# Tuning a nanobody against a bacterial DUF1330 protein

The starting design was a 125-residue nanobody that sat with its CDR2 and CDR3 loops against a helix and nearby strands of a bacterial DUF1330 domain-containing protein. Every structure and binding effect described here was computed, not measured.

Target sequence: MLFLYIENVNNLNMKKGYWNGQVFEIKNEEKWNNYLSKYTEIAKKHLENNTGNFVPIFAGQPMGKIQGANLMFAALVEFNSLQEALDCFKGEEYQSAFAELGENPEEAVIRNLSIFEGG

Starting nanobody: QVQLVESGGGLVQTGGSLRLSCAASGRTSSISTIGWFRQAPGKEREFVSSINLIARYKFYANSVKGRFTISRDNAKNTVYLQMNSLKAEDTAVYYCAAQREFSLFELTPEEMDYWGQGTQVTVSS

A model of the two together, with the target as the first chain:
């Protein structure tokens, strides 16, 4: 009993990495769709290879506005670690997708994209 | 609680065009994605195209990319599939389907919450 309890606590010490995206406005639908097309190819590869990275935790529109800016939708994506989340962001595949938004991404989409380490 | 009705199917020659419509009614505000599937005789139902209404994202199966275009008429709660450069292998019953759960991945029939009755598309020489 006690040894199973201690073992379970120790096995929970691994921290995950996260991408959090919050989309407020789509200004250029063609560039946005080109970006998402490449983005989803990356996500599909992770799913098909069962990597444990790029895992969608949630995505959707808010039930209603409680406070703040009008949010179209948000997403939370999980990675095996903060380093895996950072490596994916810096990787050639994601940077190719990101480039579809153009030299000034804010002309295509108004959003926050942030990377976190969870507990 | 959501009803989907397809229309626009018919007989067309190879190289021709056809536009399918999917009219949605009922509690349509709960729908995140509307898509098209097709089923040829003796084959499984396969994904054709979808539009995520929340993310405003359009997705196409490789076999139809560049030939088919999905679009939405917000005023009429209607999604269209414009099918150009039709081939014999496009012959099938085309089904409109809808999903409540948000996803950007290619859709599967098992994920769909609602189905239309289907409309026949026949492409002949």
């Amino acid at each position: 009993m006690l040894f199973l309890y201690i073992e379970n606590v120790n096995n929970l010490n691994m921290k995950k990495g996260y991408w959090n995206g919050q989309v407020f406005e789509i200004k250029n639908e063609e560039k946005w769709n080109n970006y998402l097309s490449k983005y989803t190819e990356i996500a599909k590869k992770h799913l098909e290879n069962n990597t444990g990275n790029f895992v969608p935790i949630f995505a959707g529109q808010p039930m209603g506005k409680i406070q703040g800016a009008n949010l179209m939708f948000a997403a939370l994506v999980e990675f095996n670690s903060l380093q895996e989340a950072l490596d994916c962001f810096k990787g050639e595949e994601y940077q190719s997708a990101f480039a579809e938004l153009g030299e000034n991404p804010e002309e295509a989409v108004i959003r926050n994209l942030s990377i976190f380490e969870g507990g | 609680q959501v009803q989907l009705v397809e229309s626009g199917g018919g007989l067309v020659q190879t190289g021709g065009s056809l536009r399918l419509s999917c009219a949605a009614s009922g509690r349509t505000s709960s729908i995140s994605t509307i898509g098209w599937f097709r089923q040829a005789p003796g084959k499984e139902r396969e994904f054709v195209s979808s539009i995520n209404l929340i993310a405003r994202y359009k997705f196409y199966a490789n076999s139809v990319k560049g030939r088919f275009t999905i679009s939405r008429d917000n005023a009429k709660n209607t999604v269209y599939l414009q099918m150009n450069s039709l081939k014999a292998e496009d012959t099938a019953v085309y089904y409109c389907a809808a999903q409540r759960e948000f996803s950007l991945f290619e859709l599967t029939p098992e994920e769909m919450d609602y189905w239309g009755q289907g409309t026949q598309v026949t492409v002949s020489s």

Numbering runs sequentially along each chain, not by an antibody scheme. In CDR2, binder A55, R56 and K58 made backbone hydrogen bonds to target W32 or N33, Y57 lay along the helix, and I54 rested on target Q61 and F73. In CDR3, binder F102 covered the strands, while L104 and F105 met the helix.

1. The first substitution, S29->D, replaced a CDR1 serine with no lasting target contact. Once it was in the sequence, predicted affinity was higher, and the variant became the incumbent, the design to build on and beat. The aspartate only grazed target Q61, and binder F105 lost target L47, so the contacts did not explain the gain.

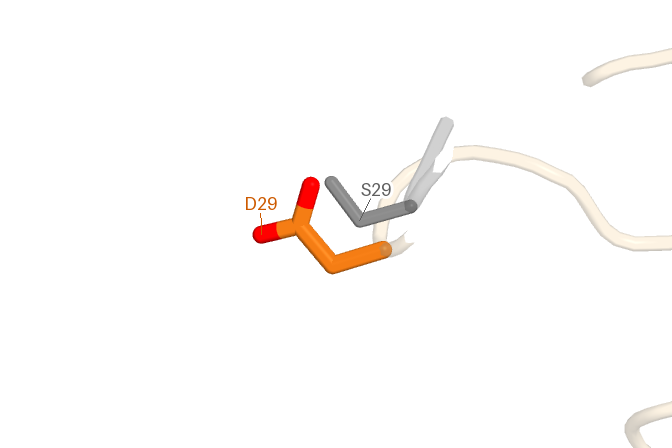
S29->D, with no target residue near enough to draw; close-ups show old side chains in gray, new ones in orange and target residues in blue. Each close-up shows one of several predicted models, with close polar atoms joined by dashes; the text counts only contacts that most of the models share.

2. Y57->T + F102->Y changed two rings, the first lying on target N33, L36 and S37, the second on A59, G60 and F73. Relative to the incumbent, the pair was predicted to strongly disfavor complex formation. No reliable pose emerged, and this round could not separate the two effects.

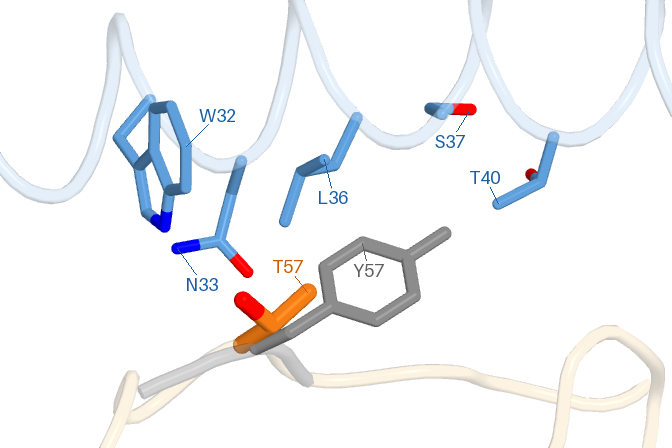
Y57->T, overlaid on the earlier pose beside target W32, N33, L36, S37 and T40.

3. The F102->Y variant was built from the incumbent, altering only the ring on target A59, G60 and F73. It was by far the weaker predicted binder. It could not be placed with confidence, but a plausible reason was the cost of burying a hydroxyl against this nonpolar patch.

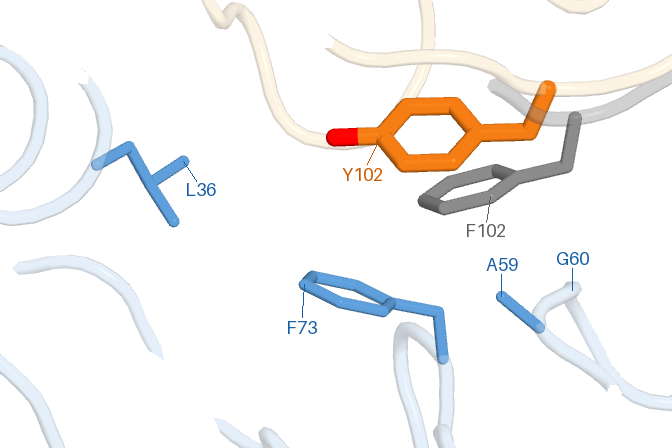
F102->Y, overlaid on the earlier pose beside target L36, A59, G60 and F73.

4. D29->E + F102->Y + L104->V changed the binder residues that grazed target Q61, covered the strand patch and touched target L36, respectively. Modelled binding moved sharply downward. The pose was uncertain, and since the tyrosine alone could account for such a drop, little was learned about its companions.

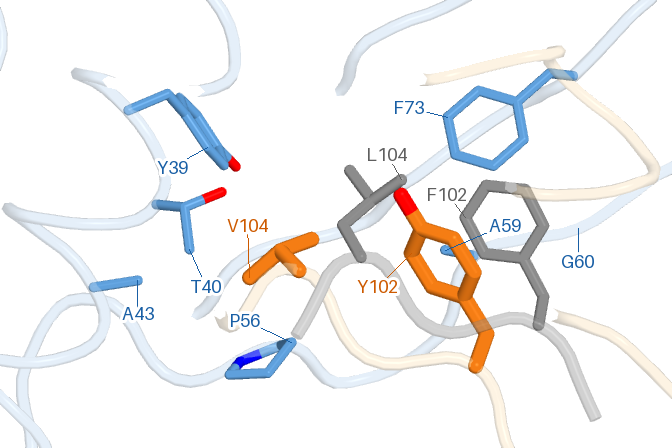
F102->Y and L104->V, with target Y39, T40, A43, P56, A59, G60 and F73.

5. M112->L exchanged a CDR3 residue that had no stable contact with the target. It lowered predicted affinity. Leucine made no such contact either, so any effect was presumably indirect, perhaps through loop shape.

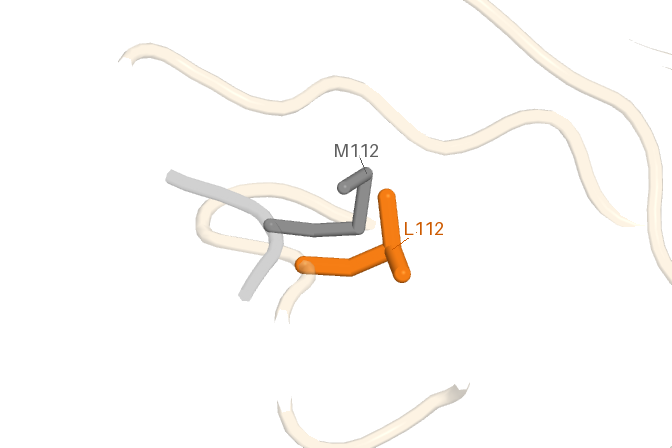
M112->L, with no target residue close enough to appear.

6. Y57->F + F59->R removed the hydroxyl from the ring on target N33, L36 and S37 and replaced a phenylalanine that lacked a steady partner. With both in place, predicted affinity was much higher, giving a new incumbent. F57 kept the same packing, R59 hydrogen-bonded to target T40, and binder F105 regained target L47. A nonpolar ring beside a long hydrogen-bond donor may have suited this partly polar helix, though neither substitution could be credited alone.

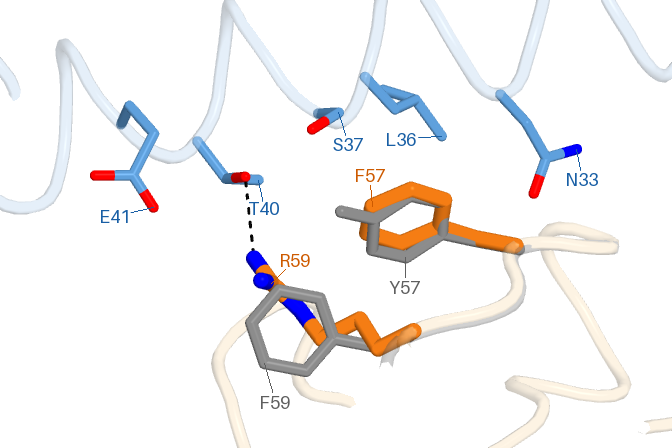
Y57->F and F59->R, with target N33, L36, S37, T40 and E41.

7. In T33->S + K58->R + E101->R, only the lysine had a steady contact, a backbone hydrogen bond to target N33. The trio was predicted to favor complex formation and was carried forward as the incumbent. R58 kept that bond and added a salt bridge to target E29, while binder S33 and R101 stayed unengaged. The bridge was a likely contributor, although this round did not isolate it.

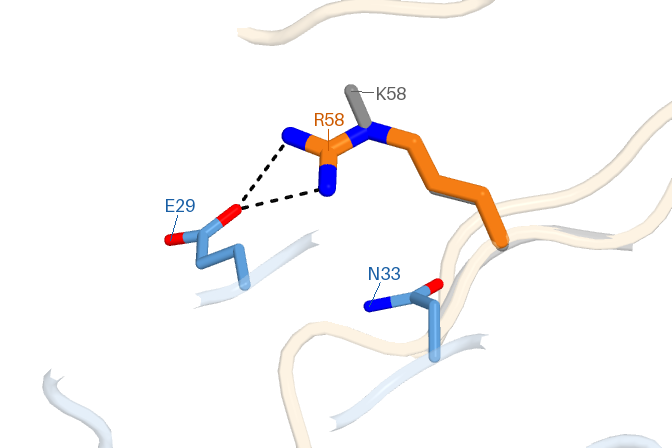
K58->R, with target E29 and N33.

8. The R56->S + F105->I variant replaced an arginine that lay against target I26 and salt-bridged E29, and a ring spanning target T40, A43, K44 and L47. It was predicted to bind more weakly than the incumbent. Serine kept only the backbone bond to target N33, and isoleucine reached only T40. Binder F57 picked up T40, but the smaller side chains probably left too much surface uncovered.

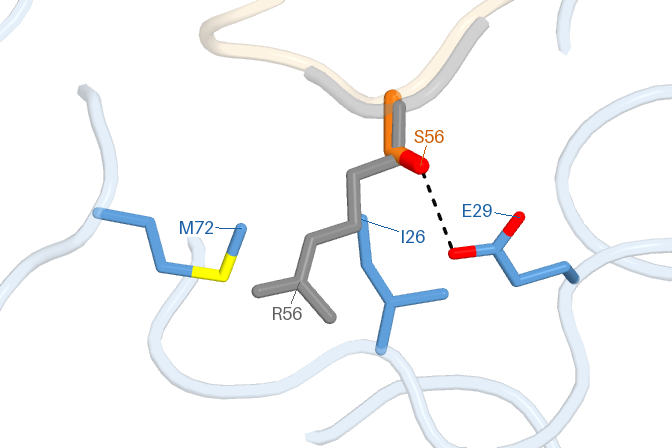
R56->S, with target I26, E29 and M72.

9. R56->K + F102->Y altered the same arginine and the ring on target A59, G60 and F73. Computed binding moved downward from the incumbent's. Lysine preserved the salt bridge and leaned on target I26 and M72, whereas tyrosine held only A59. That suggested the tyrosine as the cause, although the drop was milder than in round 3.

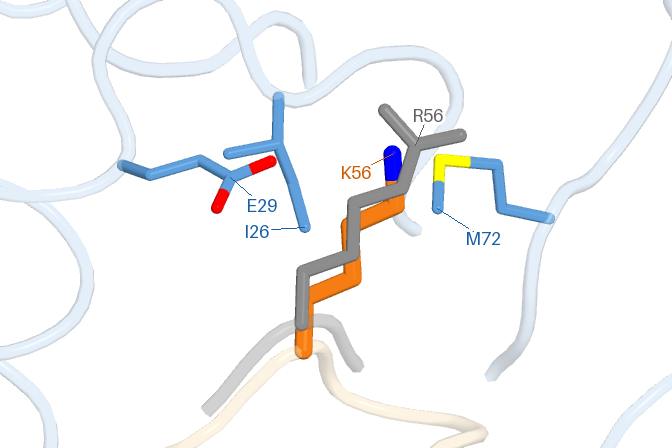
R56->K, with target I26, E29 and M72.

10. R56->M + F57->Y + F102->H changed a bridge to target E29, the ring on the helix and the ring on the strands. Together they greatly lowered predicted affinity. No trustworthy pose remained to inspect; losing a charge and making both rings more polar could each have contributed.

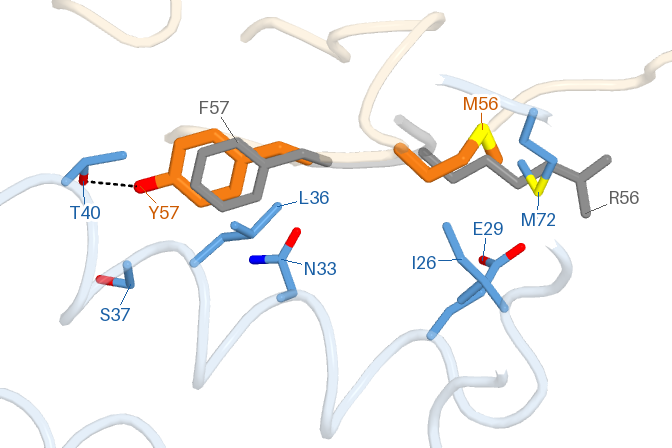
R56->M and F57->Y, with target I26, E29, N33, L36, S37, T40 and M72.

11. F57->W enlarged the ring resting on target N33, L36 and S37. Once tryptophan was in, expected affinity was far below the incumbent's. It traded target S37 for T40, binder R59 lost its hydrogen bond to T40, and binder F105 exchanged target K44 for P56. The bulky indole appeared to displace its neighbors.

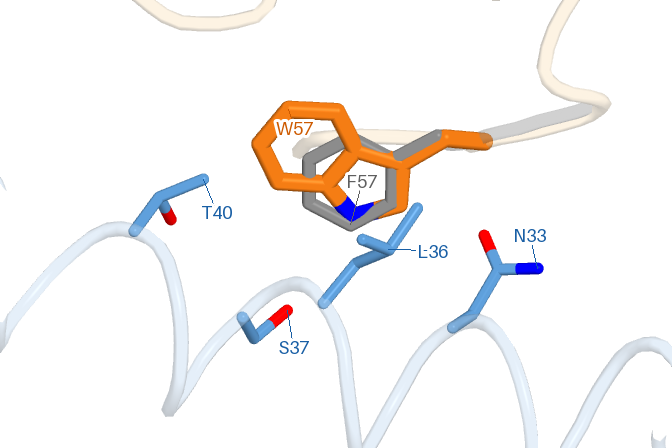
F57->W, with target N33, L36, S37 and T40.

12. A55->M lengthened a small residue that touched target F73 and made a backbone bond to W32. In the prediction, it strongly disfavored complex formation. Methionine kept both contacts and added target L36, but binder F102 lost target G60 and F73, and binder F105 lost T40. The extra bulk probably pushed CDR3 out of place.

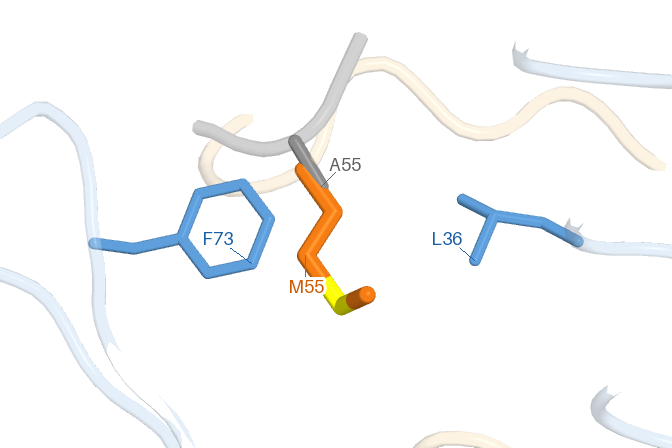
A55->M, with target L36 and F73.

13. The F57->T + R59->N variant shortened the incumbent's residue on target N33, L36 and S37 and its donor to T40. It was a much weaker binder in the model. Threonine missed S37, and asparagine found no steady partner. Binder R56, L104 and F105 also lost their links to target N33, T40 and L47, respectively, suggesting a looser fit all along the helix.

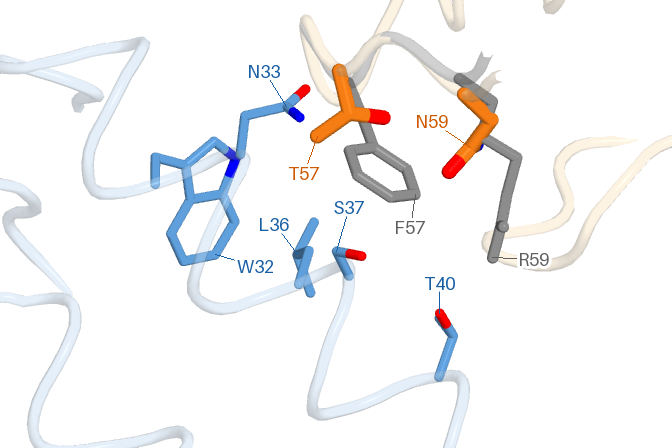
F57->T and R59->N, with target W32, N33, L36, S37 and T40.

14. F102->K put a charged chain in place of the ring on target A59, G60 and F73. Modelled binding fell steeply. Lysine hydrogen-bonded to the A59 backbone and binder R59 gained a salt bridge to target E41, but the ring's packing vanished, as did that of binder R56 on E29 and F105 on T40. New polar bonds apparently could not replace nonpolar burial.

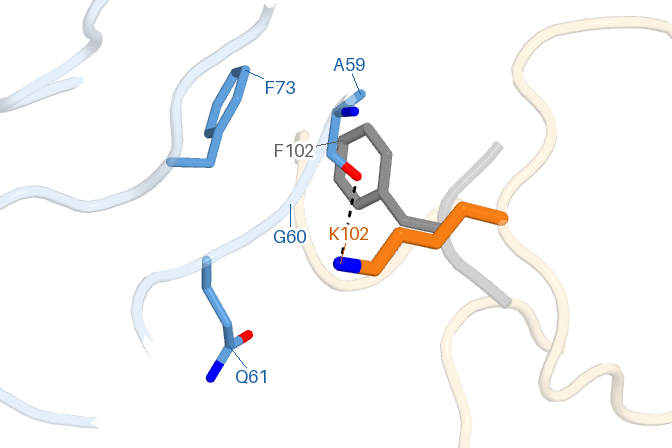
F102->K, with target A59, G60, Q61 and F73.

15. F57->Y + R58->G restored the hydroxyl on the helix-facing ring and removed a side chain bridging to target E29. The pair cut predicted affinity sharply. Tyrosine kept the packing and added a hydrogen bond to target T40, while glycine retained only the backbone bond to N33. The missing bridge, a more flexible loop or the hydroxyl itself might have been responsible.

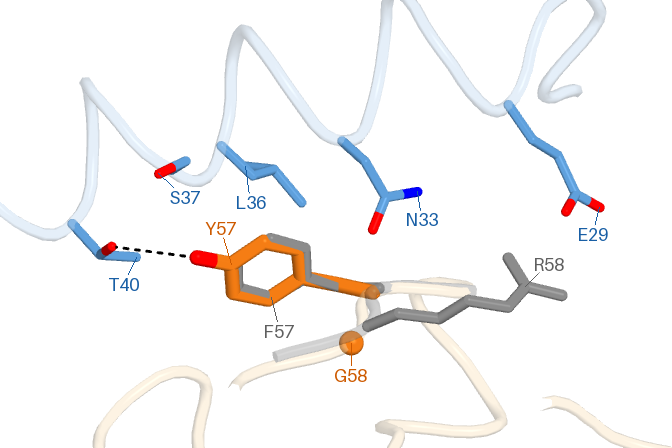
F57->Y and R58->G, with target E29, N33, L36, S37 and T40.

16. S32->K + R56->L + R59->F replaced an unengaged CDR1 serine and arginines bonded to target E29 and T40. With all three present, computed affinity was far lower. K32 hydrogen-bonded to target Q61, L56 kept its packing without the salt bridge, and F59 found no partner. Target T40 gained binder F57 but lost L104 and F105, and F105 also left target K44. Giving up the arginines' polar bonds probably outweighed the additions.

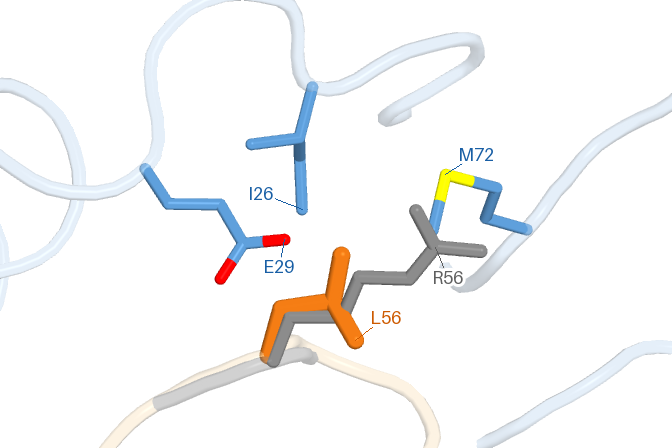
R56->L, with target I26, E29 and M72.

17. R58->E reversed the charge of a residue salt-bridged to target E29. Relative to the incumbent, it was predicted to disfavor complex formation. The backbone bond to target N33 survived but the bridge did not, supporting the idea that this acidic spot preferred a positive neighbor.

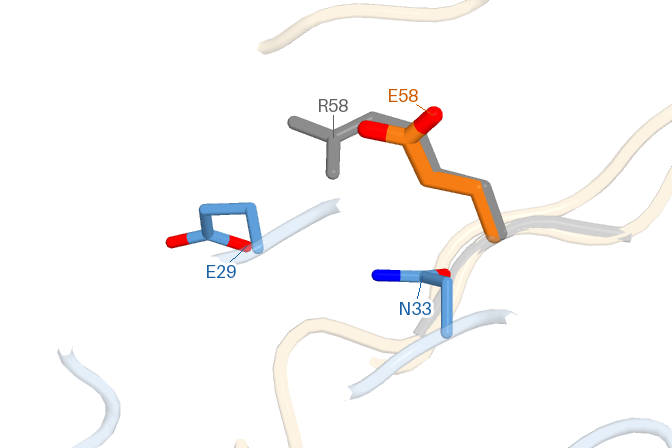
R58->E, with target E29 and N33.

The best design overall came from round 7 and carried S29->D + T33->S + Y57->F + K58->R + F59->R + E101->R. It was predicted to bind far better than the start, with a confidently modelled interface.

Final nanobody: QVQLVESGGGLVQTGGSLRLSCAASGRTDSISSIGWFRQAPGKEREFVSSINLIARFRRYANSVKGRFTISRDNAKNTVYLQMNSLKAEDTAVYYCAAQRRFSLFELTPEEMDYWGQGTQVTVSS

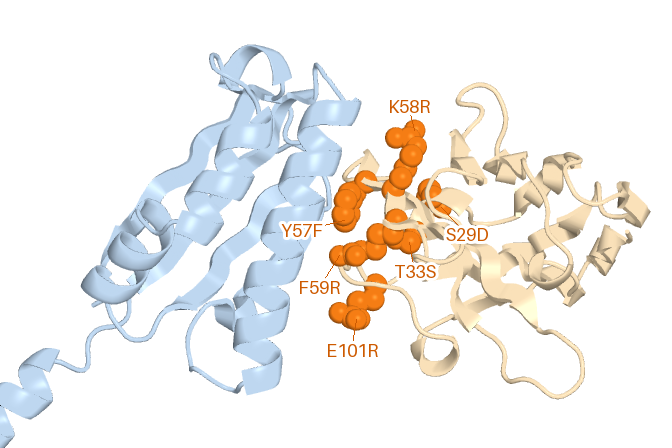
The final complex, with the target in pale blue, the binder in pale orange and the substituted side chains as orange spheres.

The predictions favored an interface carried by binder positions 54 to 59, 102, 104 and 105. Its polar side used arginines at 56 and 58 to meet target E29, and another at 59 to reach target T40. Its nonpolar side used phenylalanines at 57 and 105 along the helix and at 102 on the strands, supported by I54, L104 and a small residue at 55. Single substitutions argued against extra bulk at 55 or 57, negative charge at 58, a hydroxyl or positive charge at 102, and leucine at 112. The preferences at 56, 59 and 105 rested on combined substitutions and were less certain. Above all, the predictions disfavored gaining a new contact at the expense of neighboring ones.